# Side-chain edits to a minibinder for a GNAT acetyltransferase

The target is a GNAT family N-acetyltransferase from Actinomycetes.

Target sequence: MLFRSLRYSDPVVRALEDELQQEYIERYGDPDDAPVEPDEFAPPEGQFLVGFLGNEPVATGGFRRHGERVAEIKRMYVPHDHRGGGHARRMLIELENRAAAVGYERIVLETGLKQPEAIALYTSSGYSPTAPFGHHAHNPYSRYFTKTLAVDESVDGHQPDPDPADGDHAGGDGADSESDERELL

Starting binder: SEKEELFEIYIQMLEALFEYFLEEIEEAKEENDGKISEEEFEELIENFINNQKIFKKMYLDAYKELQ

The predicted pose of the binder on its target:
Amino acid sequence: MLFRSLRYSDPVVRALEDELQQEYIERYGDPDDAPVEPDEFAPPEGQFLVGFLGNEPVATGGFRRHGERVAEIKRMYVPHDHRGGGHARRMLIELENRAAAVGYERIVLETGLKQPEAIALYTSSGYSPTAPFGHHAHNPYSRYFTKTLAVDESVDGHQPDPDPADGDHAGGDGADSESDERELL
Amino acid sequence: SEKEELFEIYIQMLEALFEYFLEEIEEAKEENDGKISEEEFEELIENFINNQKIFKKMYLDAYKELQ
């Protein structure tokens, strides 16, 4: 698999995102989606990747800054006809390696109970449950995971903490939607 | 019902986890001429068991929230 870093606005990325959104909506309806600004995946703080076999895109995913030395992975997608081939895990590993290369020490991500393939990917890839964050933090179906990246612990002499990156742990808002990060793996 | 849906989700999570376990075994064999060491196999099994415990906790926590 060959990985290319592309702008989130790139036509190849937009076509794949449209596929994700169409299939997600067919499966789950159109619940409230967390906003994603195109520049959030831009270097140096982020990247958006497309994985190719030849000229065929077979995986997408991106990371963005979530906090000090913490990156959030978002928009994981494997096209329907390419699922079950290990492409999601290969994309996840590449995102982790690239996040580490730019200085991140930890990954966080959101997924959902209704996306069992995603939960199985992250747990089988060494992720552990963590505290809720972000737009869907009060959604009871959302699940949150973290992984410490392999870094030299002598870099700053302190252990990185799970971030308090937004502290909106407020329960009980009116958004009882079952939406979470849109991903299909 | 929500409880029936939650049970189906739990079953789907276990099925997906098992599929990833089989993929890890096949990837390990491809890297070693179709062979897997006892140490590597034991590590994959231990990870699989630990991930099942994580899924059990997630299911039970979600089930309690339906109460």

The site centers on a target helix running from P116 to S124. Around it lie a helix carrying R89 and R90, a strand carrying R143 and F145, and several loops. The binder meets this surface with two helices. It has 67 residues, so any higher residue number belongs to the target.

All structures and outcomes here are computed: a predicted interface decides each comparison, and nothing is assayed. Each trial edits the incumbent, the best design so far, and is compared with it.

## The rim near P116 and R143

Trial 1 combines Q12W in helix 1 with E65D in helix 2, and comes out behind in the prediction. W12 keeps the glutamine's contact with P116 and also reaches the target's Y28, while the shorter D65 gives up a marginal approach to P140 and R143. Binder N51 loses its hydrogen bond to the T123 backbone, and I54 leaves P129. The added aromatic contact may come at the expense of how helix 2 sits.

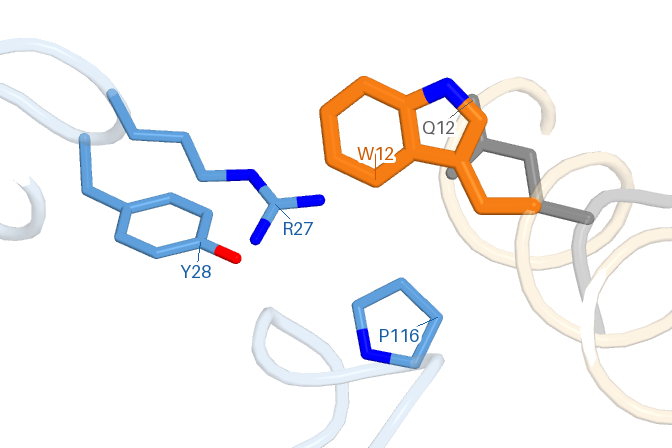
Q12W near target R27, Y28 and P116, with the old side chain gray, the new one orange and target residues blue. The close-ups each come from a single predicted structure, whose polar contacts are dashed; the text counts only contacts that most of the models share.

Trial 2, L6Q with E65Q, underperforms in silico. Position 6 grazes L113 both before and after, as position 65 does P140 and R143, and binder E24 even gains a salt bridge to R89. The contacts do not explain the decline.

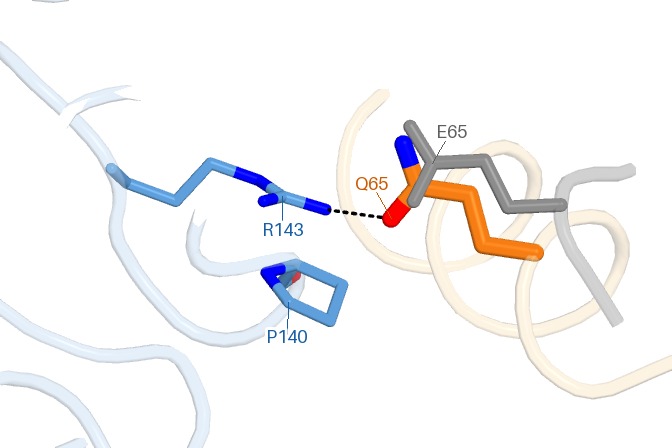
E65Q beside target P140 and R143.

## Opposite the target's central helix

Trial 3 makes Y20W and M58Q, and predicted affinity decreases sharply. In the incumbent, Y20 lies against R89, A120, L121 and S124, while M58 covers I119 and F145. The variant cannot be placed reliably on the target. Tryptophan may be too bulky for the first patch, or glutamine too polar for the second.

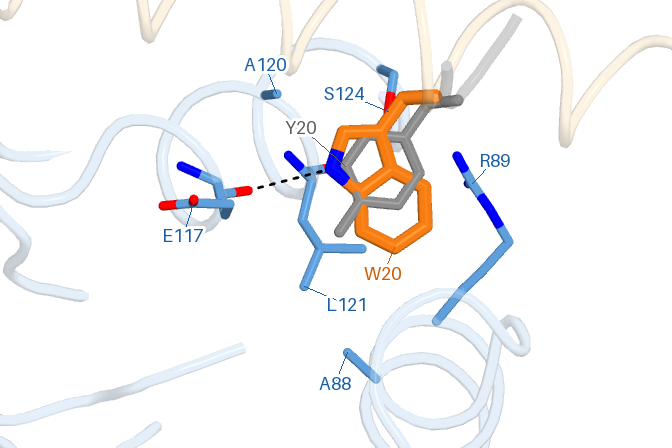
Y20W among target R89, E117, A120, L121 and S124.

With Y20R and E23D, trial 4 is inferior by the score, and its binding mode is also uncertain. Arginine replaces the aromatic ring with a positive charge near R89, a plausible source of repulsion. Aspartate shortens a side chain that only skimmed G84, G86 and R89. Their effects cannot be separated.

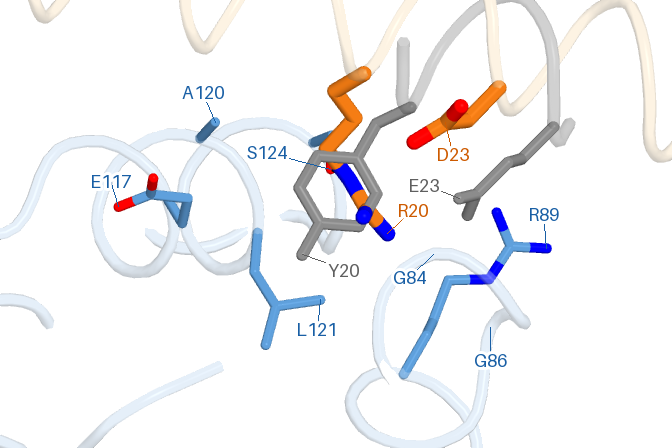
Y20R and E23D near target G84, G86, R89, A120 and L121.

Trial 5 tests N51L alone and comes out far behind in the prediction. The asparagine rests on T123 and hydrogen-bonds to its backbone, whereas the leucine variant has no dependable placement. Leucine cannot make that bond, and its branched, nonpolar end may fit the space poorly.

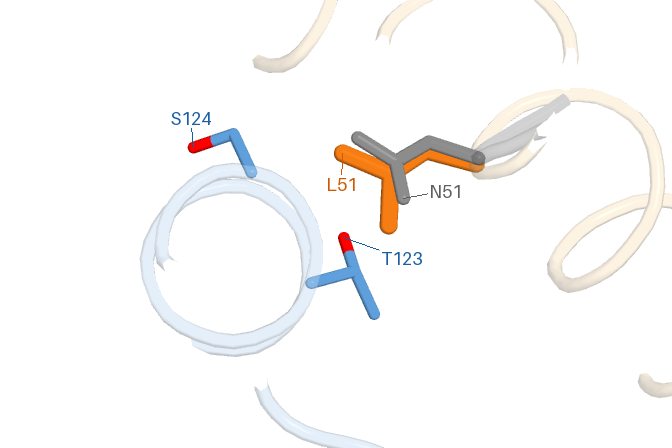
N51L, laid onto the earlier design's pose, beside target T123 and S124.

Trial 6 pairs E5S with N51A and outperforms the incumbent in silico. S5 gives up the glutamate's salt bridge to K114. A51 still touches T123 without the hydrogen bond, and binder I54 now packs there too. Neither polar interaction appears essential, which points to crowding as leucine's likelier problem at 51. Both edits carry forward, though the credit cannot be divided.

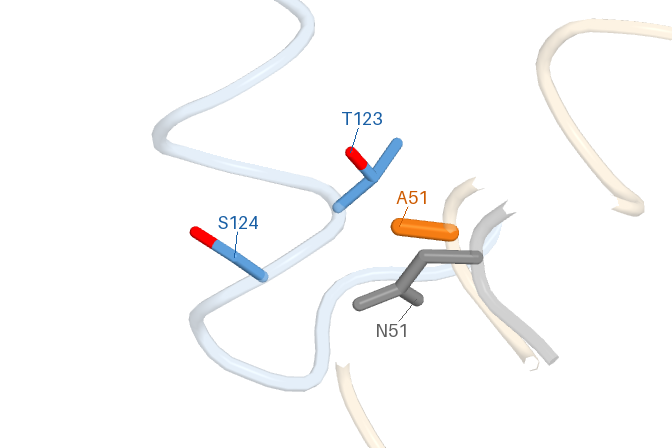
N51A beside target T123 and S124.

## Along helix 1

In trial 7, the lone edit is E27W, and predicted affinity increases. The glutamate's salt bridges to R89 and R90 give way to tryptophan packing on R90. Binder E24 picks up a salt bridge to R90, and A51 reaches S124. Arginine offers a flat guanidinium group and a hydrocarbon stem, both good partners for an indole ring, so the design plausibly gains packing while a neighbor supplies the charge pairing. W27 joins the incumbent.

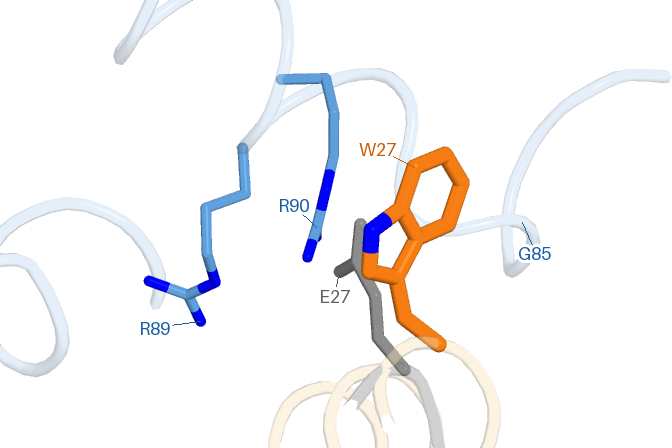
E27W near target G85, R89 and R90.

Trial 8, A16F with E65M, is far inferior by the score. In this incumbent, A16 sits against E117 and E65 forms a salt bridge with R143. Neither replacement keeps a steady contact. The binder shifts, separating its I9 from L113, M13 from I119 and E23 from G84. A phenyl ring probably cannot fit where a methyl group did, although the lost charge may also matter.

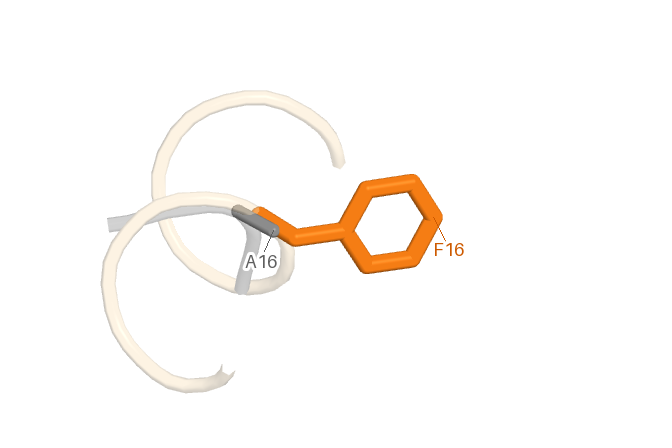
A16F, with the old binder laid onto the new pose and no target residue close enough to draw.

E24H is the only edit in trial 9, which underperforms by a wide margin in silico. Histidine still lies against R89 but loses the glutamate's salt bridges to R89 and R90. Binder W27 spreads onto R89 and I93, while E23 leaves G84 and A51 leaves S124. The likely lesson is that a mostly neutral ring cannot replace a negative charge beside these arginines.

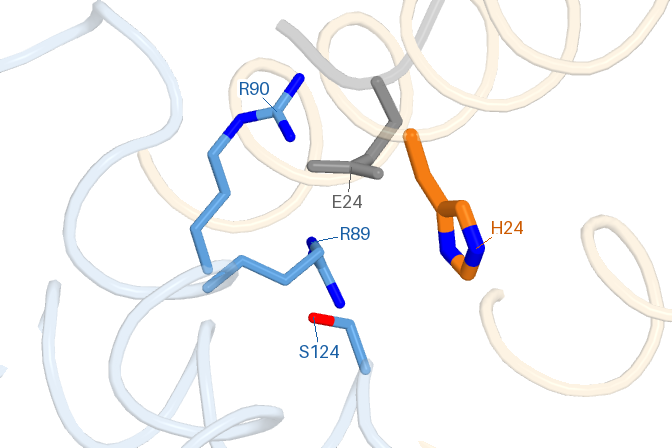
E24H near target R89, R90 and S124.

For trial 10, the edits are I9Y and W27K, and predicted affinity decreases steeply. Y9 adds P116 to the isoleucine's contacts with L113 and K114. K27 loses the tryptophan's hold on R90, perhaps repelled by the arginines. Binder L17 gains A120, but Y20 loses a hydrogen bond to the E117 backbone, E23 leaves G84, and E24 loses its R90 salt bridge. Either edit could be unsettling the helix.

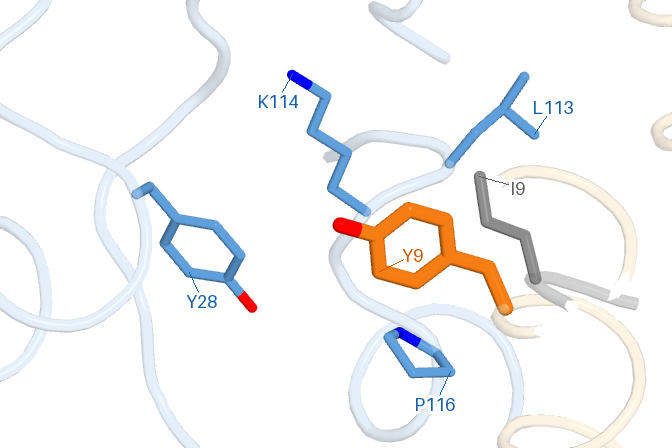
I9Y near target Y28, L113, K114 and P116.

Trial 11 introduces E2M and A16S and comes out far behind in the prediction. E2 only brushed Y141, whereas A16 fitted against E117, and the variant yields no trustworthy complex. Serine may disfavor the helix or put a hydroxyl where it cannot be satisfied, but methionine's contribution is unknown.

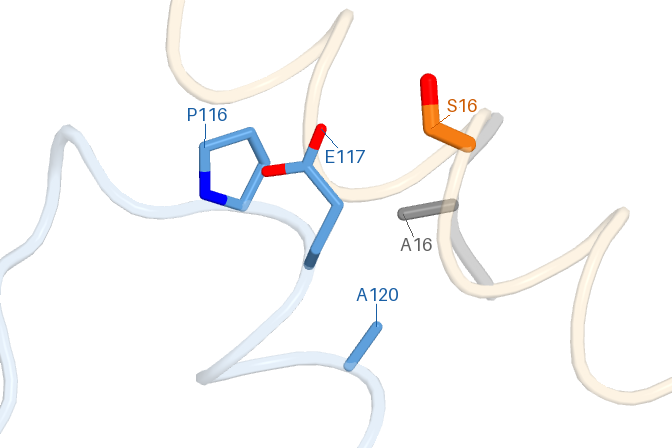
A16S, laid onto the earlier design's pose, near target P116, E117 and A120.

## Helix 2 around I119 and T123

Trial 12, F55Y with L66K, is much inferior by the score. F55 packs against I119, A120 and T123. Tyrosine keeps the I119 and T123 contacts and hydrogen-bonds to T123 and the A120 backbone. K66 exchanges leucine's packing on P140 and Y141 for a hydrogen bond to Y141. Binder W27 reaches R89 and I93, but E23 loses a hydrogen bond to the G86 backbone, E24 its R90 salt bridge, and A51 its S124 contact. The new hydrogen bonds may not repay the cost of stripping water from polar groups.

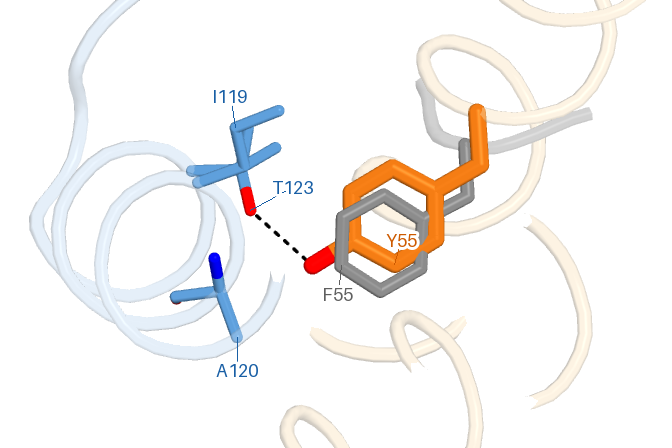
F55Y against target I119, A120 and T123.

Trial 13 makes L6K and F55V, and underperforms in silico. K6 loses a faint contact with L113, and V55 retains T123 but reaches neither I119 nor A120. Helix 1 gains some contacts, including L17 with A120, and loses others, including I9 with L113 and Y20's bond to E117. Valine probably underfills the space that phenylalanine occupies, though L6K may contribute.

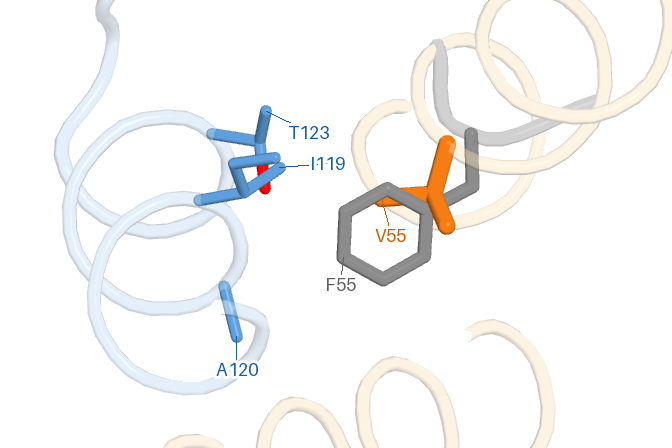
F55V near target I119, A120 and T123.

With E24R and I54K in trial 14, predicted affinity decreases greatly, and no reliable binding mode emerges. E24 had paired with R89 and R90, so arginine there would bring like charges together. I54 had packed on T123 and P129, a surface with little to offer lysine's charge. Either could account for the result.

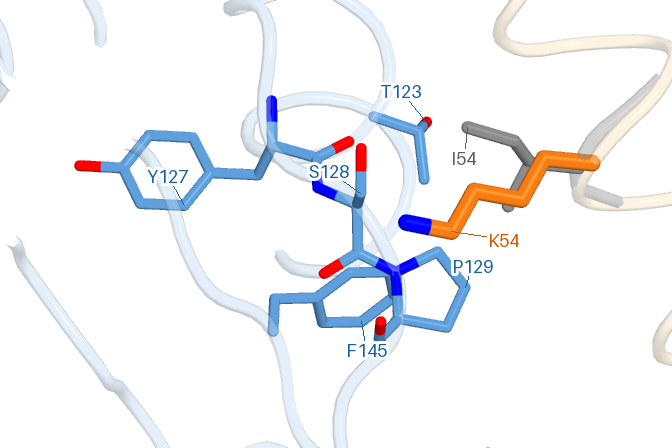
I54K, laid onto the earlier design's pose, near target T123, Y127, P129 and F145.

## The patches at L113 and R89

Trial 15 combines I9L with E24D and comes out ahead in the prediction. L9 holds L113 and K114 and adds P116. D24 keeps the packing and salt bridge with R89 while releasing R90. Binder E2 gains a hydrogen bond to Y141, and W27 extends over R89 and I93. The added P116 and W27 contacts also appear in poorer variants, so they are not sufficient. The advantage may lie in making them while retaining an acid at 24 and an aromatic ring at 27. Both edits are kept.

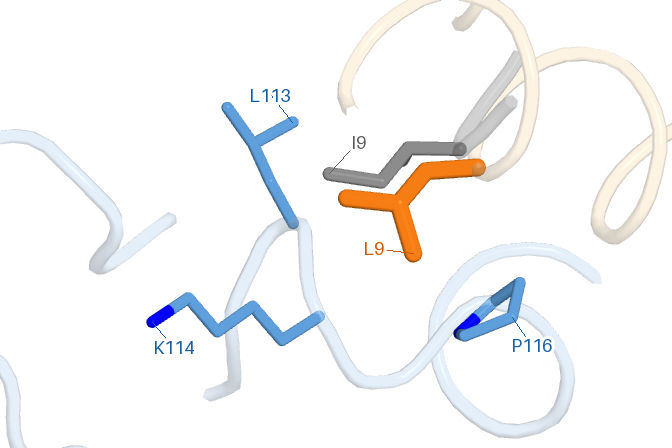
I9L against target L113, K114 and P116.

Trial 16, K3E with W27D, is inferior by the score. Position 3 has no steady target contact with either residue. D27 forms a salt bridge to R90 but surrenders the tryptophan's packing on R89, R90 and I93. Binder D24 also loses its packing on R89, and E30 its salt bridge to R90. As trial 7 suggests, covering this patch seems worth more than adding another acid.

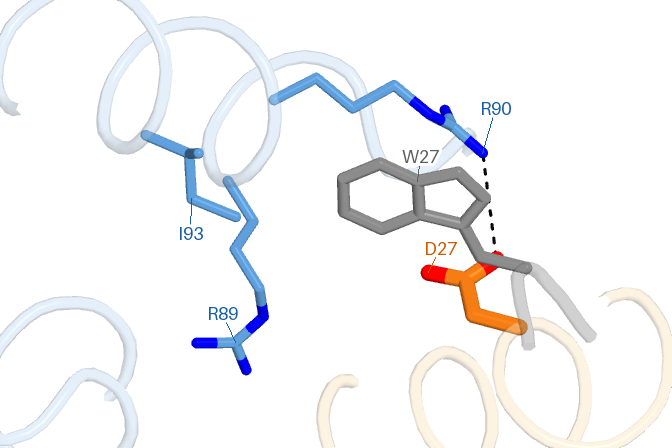
W27D near target R89, R90 and I93.

## The complex and its preferences

The best design comes from trial 15 and carries E5S, I9L, E24D, E27W and N51A. It is far superior to the start by the score, with a confidently predicted interface.

Final binder: SEKESLFELYIQMLEALFEYFLEDIEWAKEENDGKISEEEFEELIENFINAQKIFKKMYLDAYKELQ

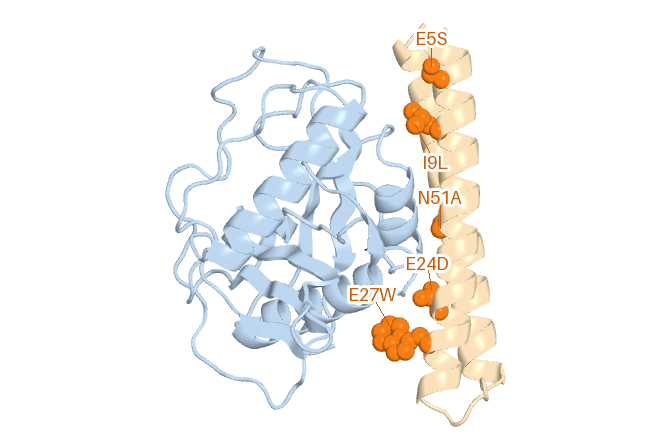
The final complex, with the target pale blue, the binder pale orange and side chains that differ from the start as orange spheres.

The predictions favor a close fit against the target's central helix. In the binder, that means alanine at 16 and 51, tyrosine at 20 over A120 and L121, and nonpolar M13, I54, F55 and M58 around P116, I119, T123 and F145. Leucines at 9 and 66 cover the loops bearing L113 and P140, and E65 pairs with R143. Beside R89 and R90, they favor an acid at 24 and tryptophan at 27.

The preferences at 24, 27 and 51 have support from single edits, while the others rest on paired edits or modelled contacts. The predictions discourage positive charge facing the arginines, bulky side chains at 16 and 51, a small one at 55, and polar replacements in the nonpolar face of helix 2. On this target, an extra hydrogen bond or salt bridge seems a poor trade when it costs packing.